The starting design was a nanobody of 117 residues, modeled against a DUF306 domain-containing protein from Neisseria. Its three complementarity-determining regions (CDRs) lay across a face of strands and a neighboring loop.

Target sequence: MKKALPLLVATLLPACSTSIPPTGLTGVWQVQEVGQISPENLTTIEFESNEHRFYTRGGCNNMFGKYREHKGTLKMFDTITTLKACKSSLMNLDDRLSAAFENTASYQISGQHLEIRNAQGQILIKAIKAADK

Starting nanobody sequence: QVQLAESGGGLVQPGGSLRLSCSASGGTDEIAYMGWYRQAPGKQRELVASIIGSSSGYTNYADSVKGRFTISRDNVEKRVYLEMNNLKPEDTAVYYCNALTFGGNYWGQGTQVTVSS

The two are predicted to dock like this:
């Protein structure tokens, strides 16, 4: 007559994200937030360093432009866009992205996370590094 | 000014295939985006497929053509192709090439695709 209490070993899930070496701004970022809005669709920004272009898959439309960066400063400008009509939530996301691009002042990368901020230091965009395609 | 020229349209039976081609000429502008739109009689022009000009080469397709149509590009010759397989009567439309460049937004004259027995 002996109680055997099973030892429940709680396995700690390893939360190891596979840290990739910092690649700077160049590459594809999946947008997590624009202001306080989370995209309902796959929304991405690519920064391409050969010609200093950015390429965005937005809510409804694609947006493209130029950028310059220097030691954490960021300006995005000369934006052009496709002209599709979609439901209002997707169009609103495009408007927010366009406004965010016009107000960029800086960026900061921590691991796979990107934050883009305005001149007042407020976060305009949060994104996570996507796999290259 | 960039000029777009489409080719490859025509009359085909249901279940058949066509390959549309679009070439861009006349400019030095970098192309940010190329795509195919279509307009059937009495309908609004709609996106069929598009491809971004960057190295990522992201593509988009209308739901009605996914799995049947494939967009591709040749950056060297500034061409985009639309492989259309398993064509259906509802694919009948004028197909327009579109190029968005950093110097302007351009449209081709269109090429007729007719799917009929």
């Amino acid at each position: 007559m002996k109680k055997a209490l099973p030892l429940l070993v709680a396995t700690l899930l390893p939360a190891c994200s596979t840290s990739i070496p910092p690649t700077g701004l160049t590459g594809v970022w999946q947008v997590q937030e624009v202001g306080q809005i989370s995209p309902e669709n796959l929304t991405t920004i690519e920064f391409e360093s050969n010609e200093h272009r950015f390429y965005t898959r937005g809510g409804c439309n694609n947006m493209f432009g130029k950028y310059r960066e220097h030691k954490g400063t960021l300006k995005m400008f000369d934006t052009i866009t496709t002209l599709k009509a979609c439901k209002s939530s997707l169009m609103n996301l495009d408007d927010r992205l366009s406004a965010a691009f016009e107000n960029t002042a800086s960026y900061q990368i921590s691991g796979q996370h990107l934050e883009i901020r305005n001149a007042q230091g407020q976060i305009l965009i949060k994104a996570i590094k996507a796999a290259d395609k | 000014q960039v000029q777009l020229a489409e080719s490859g349209g025509g009359l085909v039976q249901p279940g058949g295939s066509l390959r549309l081609s679009c070439s861009a000429s006349g400019g030095t502008d970098e192309i940010a985006y190329m795509g195919w739109y279509r307009q059937a009689p009495g309908k609004q022009r709609e996106l069929v497929a598009s491809i971004i000009g960057s190295s990522s080469g992201y593509t988009n397709y209308a739901d009605s053509v996914k799995g049947r149509f494939t967009i591709s590009r040749d950056n060297v010759e500034k061409r985009v192709y639309l492989e259309m397989n398993n064509l259906k009567p509802e694919d009948t439309a004028v197909y327009y090439c579109n190029a968005l460049t950093f110097g302007g937004n351009y449209w081709g004259q269109g090429t007729q695709v007719t799917v009929s027995s």

Residues are numbered sequentially along each chain, not by an antibody scheme. The binder's Ala32 and Tyr33 (CDR1), Ile52 (CDR2), and Leu100 and Phe102 (CDR3) gathered around target Phe64, with the CDR3 pair also reaching target Ile80. In CDR2, Ser54, Ser55 and Ser56 hydrogen-bonded to target Glu46, and Tyr58 rested on target Val28, Arg57 and Lys133. Glu30 of CDR1 formed a salt bridge with target Arg53 but sat near the target's like-charged Glu48 and Glu51.

All structures and effects on binding described here were computed, and none has been tested experimentally. Each step changed the baseline, meaning the best design up to that point.

## Step 1: Position 32

After the change of alanine 32 to leucine, predicted binding was far better than that of the starting design. Alanine had reached only target Phe64, whereas leucine also lay against target Tyr55 and Ile80. The longer, branched side chain probably filled a hydrophobic space that a methyl group left open. Nearby, binder Glu30 lost its salt bridge but also moved away from target Glu48. Leu32 was carried forward.

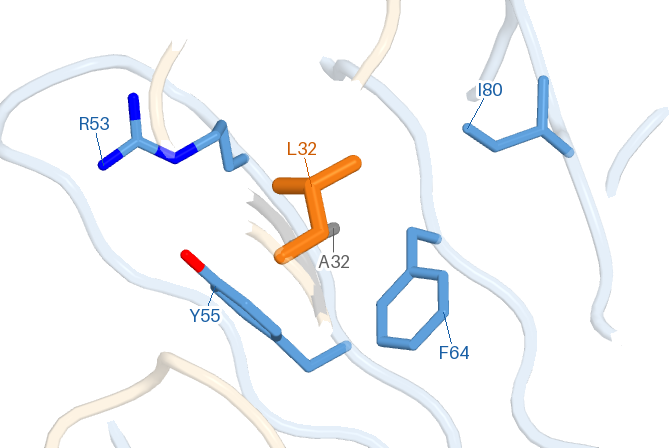
Alanine 32 to leucine beside target Arg53, Tyr55, Phe64 and Ile80, with the old side chain gray, the new one orange and target residues blue. These views use one predicted model apiece and draw its polar contacts as dashes; the text follows the consensus of the predictions, so the two can differ.

## Step 2: Positions 32, 53 and 58

The binder bearing leucine 32 to asparagine, glycine 53 to leucine and tyrosine 58 to threonine was predicted to stick far less well than the baseline. Asn32 hydrogen-bonded to target Arg53 but gave up target Tyr55 and Ile80. Thr58 lost the tyrosine's contacts with target Val28 and Thr44, and binder position 53 only grazed the surface either way. Lost hydrophobic packing was a plausible cause, though no single change could be blamed.

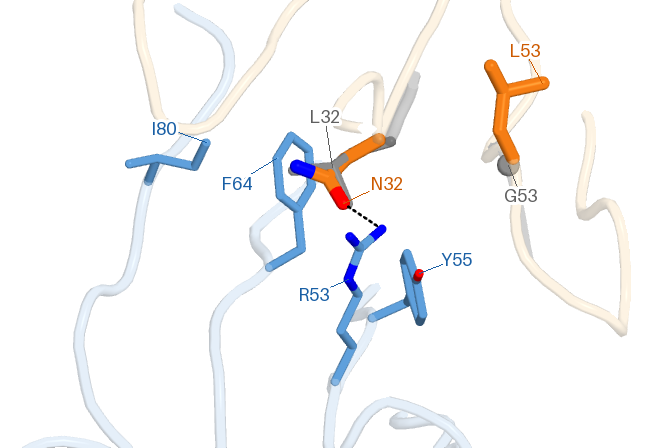
Leucine 32 to asparagine and glycine 53 to leucine, with target Arg53, Tyr55, Phe64 and Ile80.

## Step 3: Positions 53, 58 and 100

With glycine 53 to alanine, tyrosine 58 to asparagine and leucine 100 to phenylalanine, the variant was probably a far weaker binder than the baseline. It could not be placed reliably on the target, so its contacts were unknown. Two of the replaced side chains had been packing residues: Tyr58 on target Val28 and Thr44, and Leu100 on target Phe64 and Ile80.

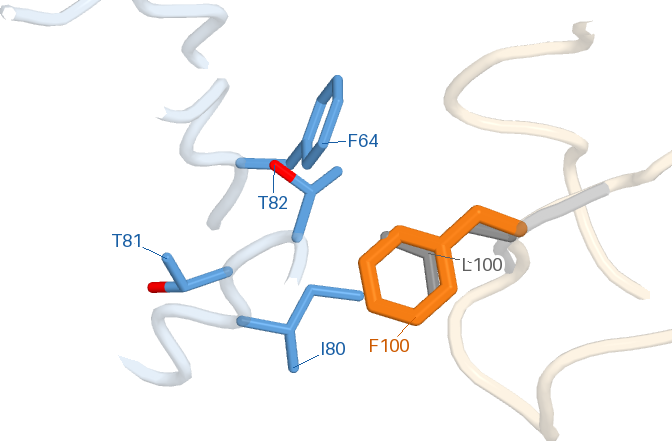
Leucine 100 to phenylalanine, with target Phe64, Ile80, Thr81 and Thr82.

## Step 4: Position 100

For leucine 100 to alanine, the model indicated greatly impaired binding. Again no dependable binding position emerged. Alanine lacks the branched end that leucine had set against target Phe64 and Ile80, so the change presumably hollowed out the hydrophobic center of the interface.

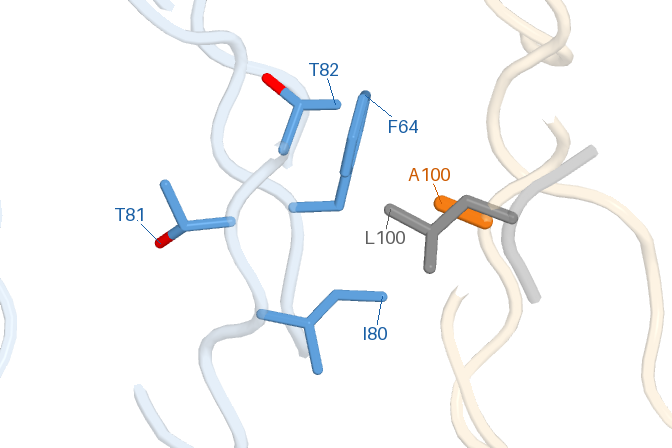
Leucine 100 to alanine, with target Phe64, Ile80, Thr81 and Thr82.

## Step 5: Position 100

Changing leucine 100 to phenylalanine alone sharply reduced predicted binding. The ring settled on target Thr82 instead of Phe64 and Ile80, and binder Leu32 lost its own contact with target Ile80. This change could by itself have accounted for step 3. Since both a smaller and a larger hydrophobic residue fared badly, the site seemed to select for leucine's size and shape.

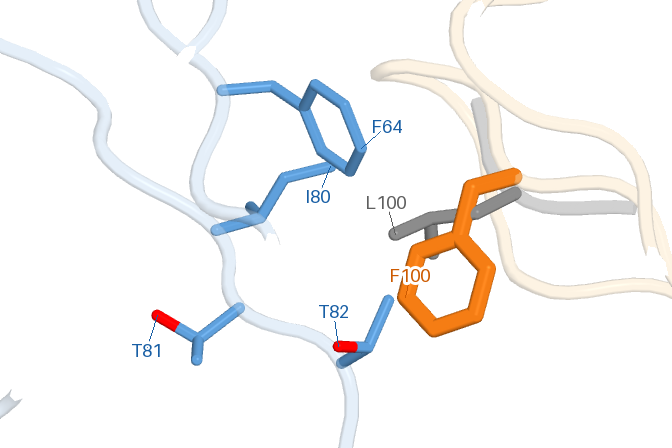
Leucine 100 to phenylalanine, shown near target Phe64, Ile80, Thr81 and Thr82.

## Step 6: Position 33

After tyrosine 33 to histidine, computed binding was far worse than that of the baseline. Histidine still touched target Phe64 and Thr82 but no longer reached Asn62, and binder Ser55 lost a backbone hydrogen bond to target Glu48. These modest differences did not fully explain so large a drop. The smaller, more polar ring may have covered the surface less effectively.

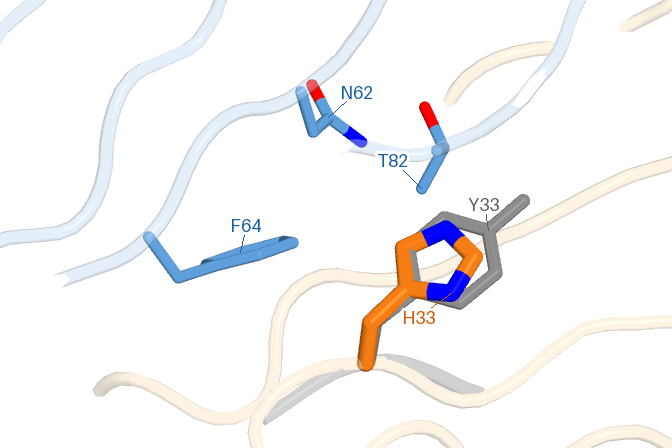
Tyrosine 33 to histidine, with target Asn62, Phe64 and Thr82.

## Step 7: Positions 30, 56 and 102

The binder carrying glutamate 30 to arginine, serine 56 to glycine and phenylalanine 102 to leucine was expected to hold the target far less well than the baseline. Its placement was too uncertain to show contacts, and each change was suspect. Arg30 put a positive charge where the binder had faced target Arg53, and Gly56 removed a hydroxyl that had bonded to target Glu46. Leu102 replaced a ring that had spanned target Arg53, Gly65, Lys66 and Ile80.

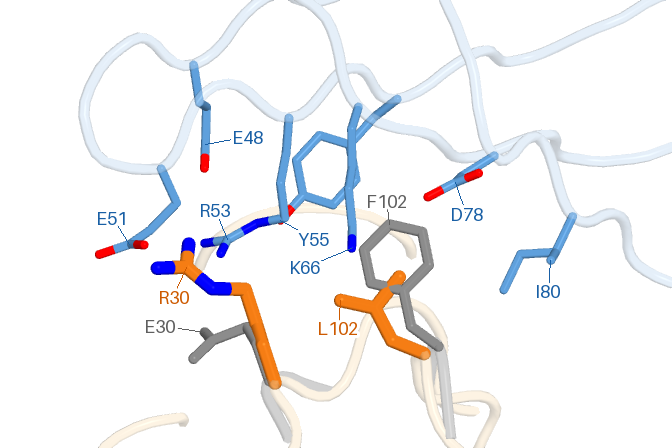
Phenylalanine 102 to leucine and glutamate 30 to arginine, laid onto the earlier design's pose near target Glu48, Glu51, Arg53, Lys66 and Ile80.

## Step 8: Positions 30, 54 and 58

With glutamate 30 to aspartate, serine 54 to proline and tyrosine 58 to asparagine, the variant was probably a weaker binder than the baseline. Asp30 made a salt bridge with target Arg53. However, Pro54 only lay against target Glu46, Glu48 and Tyr55, and the hydrogen bonds from binder positions 54 and 56 to target Glu46 disappeared. Asn58 hardly met the target. Together these losses apparently outweighed the new charge pair.

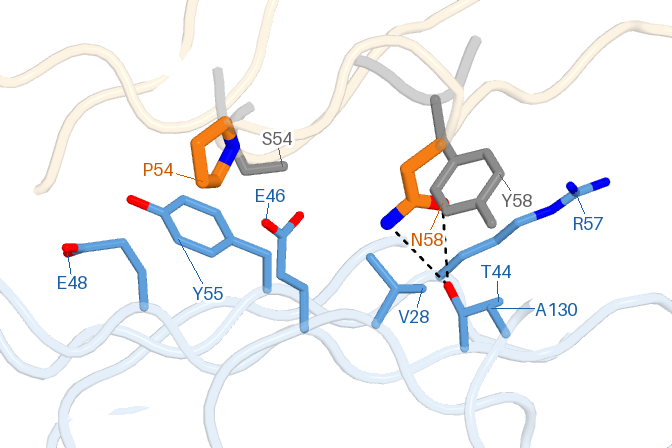
Serine 54 to proline and tyrosine 58 to asparagine, with target Val28, Thr44, Glu46, Glu48, Tyr55 and Arg57.

## Step 9: Position 53

For glycine 53 to leucine alone, the model indicated improved binding. Like the glycine, the leucine only brushed target Tyr55, so direct contact did not explain the gain. Binder Ser55 now bonded to target Glu46 through its backbone instead of its side chain, and binder Tyr58 reached target Arg57, although binder Leu32 left target Ile80. Replacing a flexible glycine may have settled CDR2 into a more useful shape. The result also suggested that the loss in step 2 came from the other two changes. Leu53 joined Leu32 in the baseline.

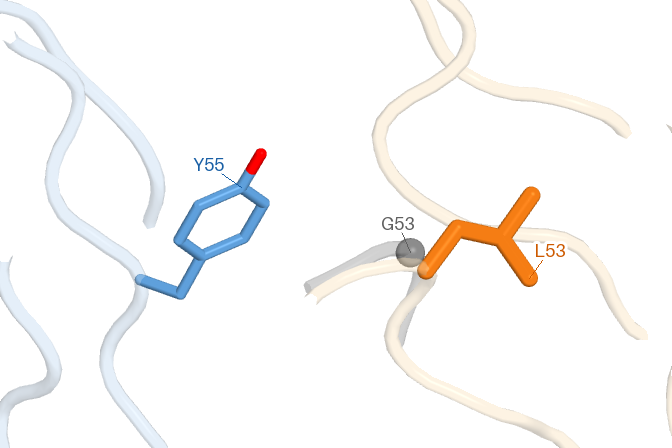
Glycine 53 to leucine, with target Tyr55.

## Step 10: Positions 50, 54 and 56

Changing serine 50 to arginine, serine 54 to aspartate and serine 56 to histidine greatly reduced predicted binding. No trustworthy arrangement of the complex was found. Ser50 had made little contact, but the other two serines had both hydrogen-bonded to target Glu46. Charge repulsion from Asp54 and crowding by Arg50 or His56 were possible causes that this step could not separate.

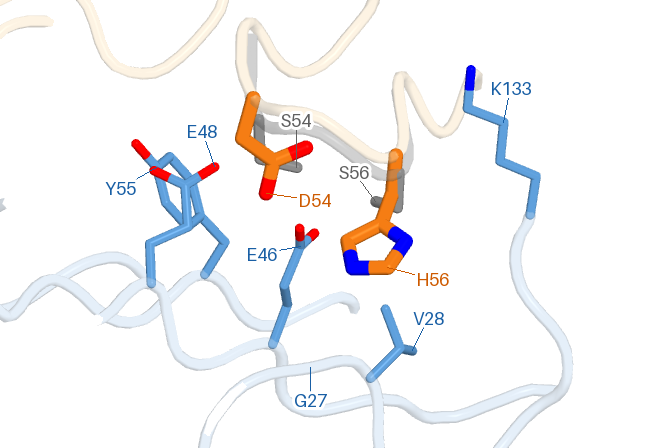
Serine 56 to histidine and serine 54 to aspartate, laid onto the earlier design's pose near target Val28, Glu46, Glu48 and Tyr55.

## Step 11: Position 58

After tyrosine 58 to phenylalanine, predicted binding was about on par with that of the baseline. The ring stayed on target Val28 and Arg57, losing only the contact with Thr44. The hydroxyl therefore seemed dispensable, with the aromatic ring doing the useful packing. The baseline kept Tyr58.

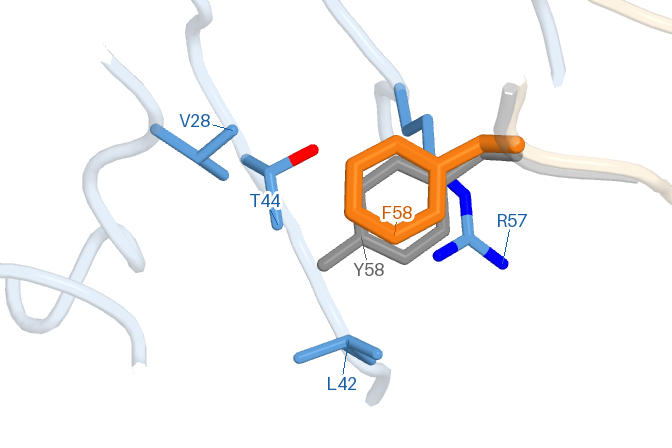
Tyrosine 58 to phenylalanine, with target Val28, Leu42, Thr44 and Arg57.

## Step 12: Position 56

The binder bearing serine 56 to aspartate was predicted to stick far less well than the baseline. Serine had bonded to target Glu46 through both its backbone and its side chain. Aspartate touched target Val28 but lost those bonds and placed one carboxylate beside another. Exchanging a hydrogen-bond donor for a repelling charge was the likely cause.

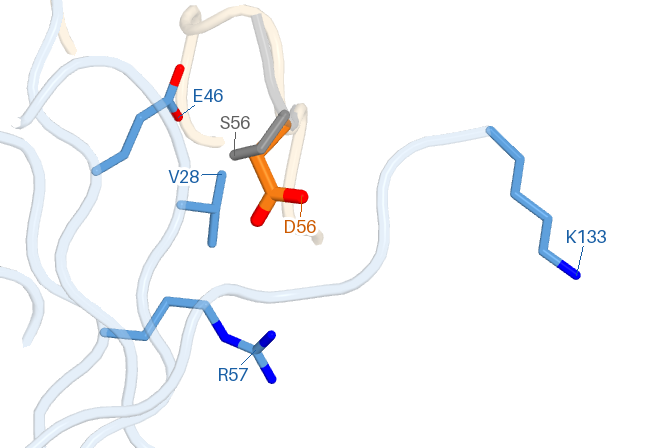
Serine 56 to aspartate, with target Val28, Glu46, Arg57 and Lys133.

## Step 13: Position 54

With serine 54 to arginine, the variant was probably a far weaker binder than the baseline. Arginine formed a salt bridge with target Glu48 but also approached the target's positive Arg53. The serine's hydrogen bond to target Glu46 and its contact with target Tyr55 were gone, as were the backbone bonds from binder Ser55 and Ser56 to that glutamate. A long, charged side chain seemed to disrupt a site suited to a small donor.

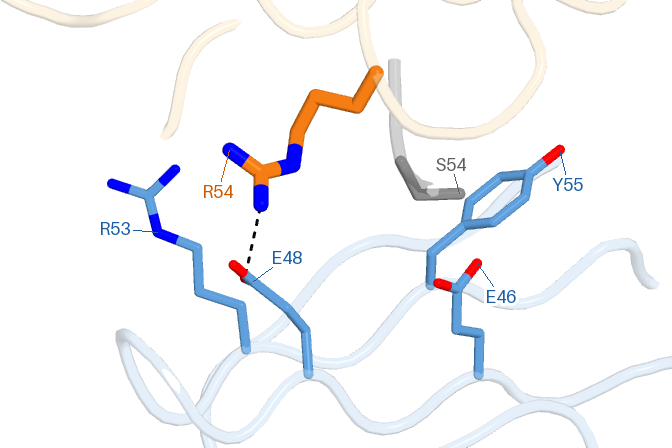
Serine 54 to arginine, with target Glu46, Glu48, Arg53 and Tyr55.

## Step 14: Positions 30, 33 and 101

For glutamate 30 to tryptophan, tyrosine 33 to methionine and threonine 101 to isoleucine, the model indicated impaired binding. In this baseline Glu30 again had a salt bridge to target Arg53, which the tryptophan merely skimmed. Met33 retained the contacts with target Phe64 and Thr82, and binder position 101 remained marginal. Losing the charge pair or the tyrosine ring may have mattered, but the contacts did not settle the question.

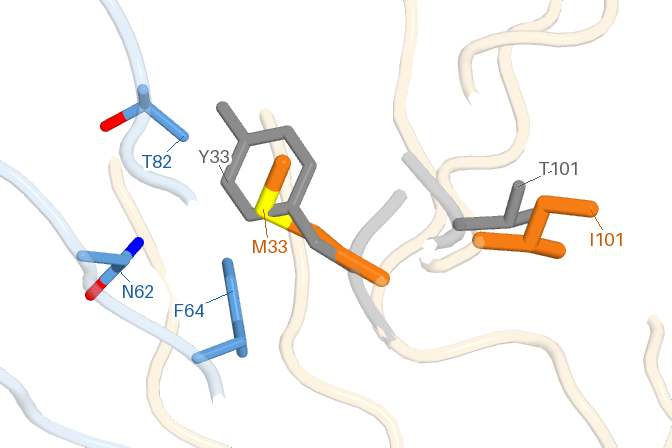
Tyrosine 33 to methionine and threonine 101 to isoleucine, with target Asn62, Phe64 and Thr82.

## Step 15: Positions 30, 55 and 58

Changing glutamate 30 to valine, serine 55 to proline and tyrosine 58 to phenylalanine improved predicted binding. Val30 rested on target Arg53, giving up the salt bridge but also the repulsion from target Glu51. Pro55 traded hydrogen bonds to target Glu46 and Glu48 for packing against Glu48, and may have stiffened the loop. Phe58 lay on target Val28 and Arg57, while binder Leu32 regained target Ile80 and binder Ile52 reached target Arg57. Because Phe58 alone had been neutral, the gain probably involved Val30, Pro55 or the combination. All three were kept.

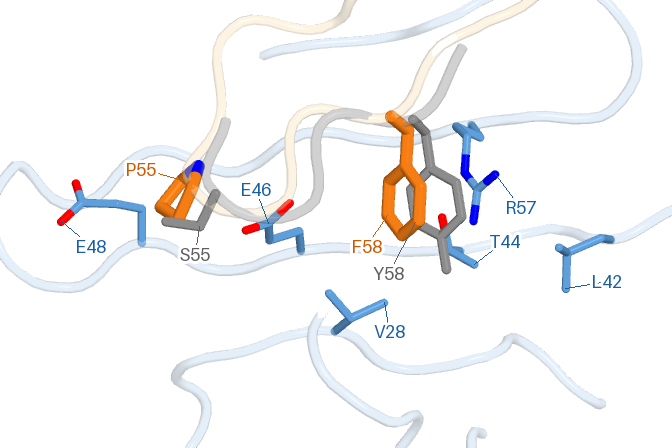
Tyrosine 58 to phenylalanine and serine 55 to proline, with target Val28, Thr44, Glu46, Glu48 and Arg57.

## The final design and what the target favored

The design from step 15 was the best overall, carrying Val30, Leu32, Leu53, Pro55 and Phe58. Its interface was modeled with confidence, and its predicted binding was far better than at the start.

Final nanobody sequence: QVQLAESGGGLVQPGGSLRLSCSASGGTDVILYMGWYRQAPGKQRELVASIILSPSGFTNYADSVKGRFTISRDNVEKRVYLEMNNLKPEDTAVYYCNALTFGGNYWGQGTQVTVSS

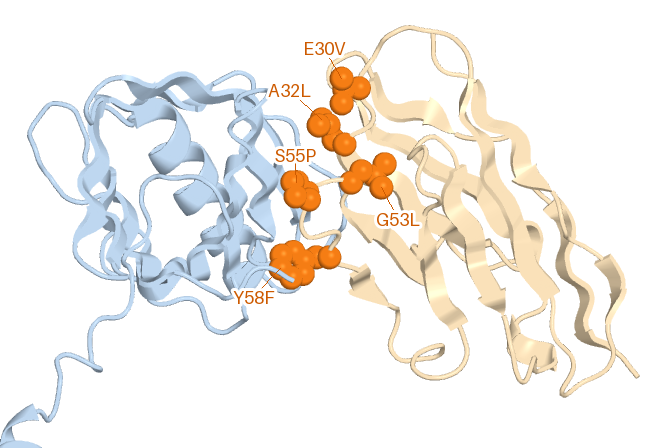
The whole final complex, with the target pale blue, the binder pale orange and side chains that differ from the start as orange spheres.

The predictions favored closely fitted hydrophobic cover over target Tyr55, Phe64 and Ile80. That meant leucine at binder positions 32 and 100 and tyrosine at 33. Ile52 and Phe102 completed the patch, though neither was tested alone. Target Glu46 was best served by small hydrogen-bond donors, the serines at binder positions 54 and 56, while target Val28 and Arg57 suited either aromatic ring tried at binder position 58. Elsewhere on the binder, leucine was preferred to glycine at 53, and valine at 30 and proline at 55 were favored in combination.

The predictions argued against shrinking or enlarging binder Leu100, putting histidine at 33, and placing charged side chains at 54 or 56. They also warned against giving up packing or the hydrogen bonds from those two serines in exchange for a new salt bridge.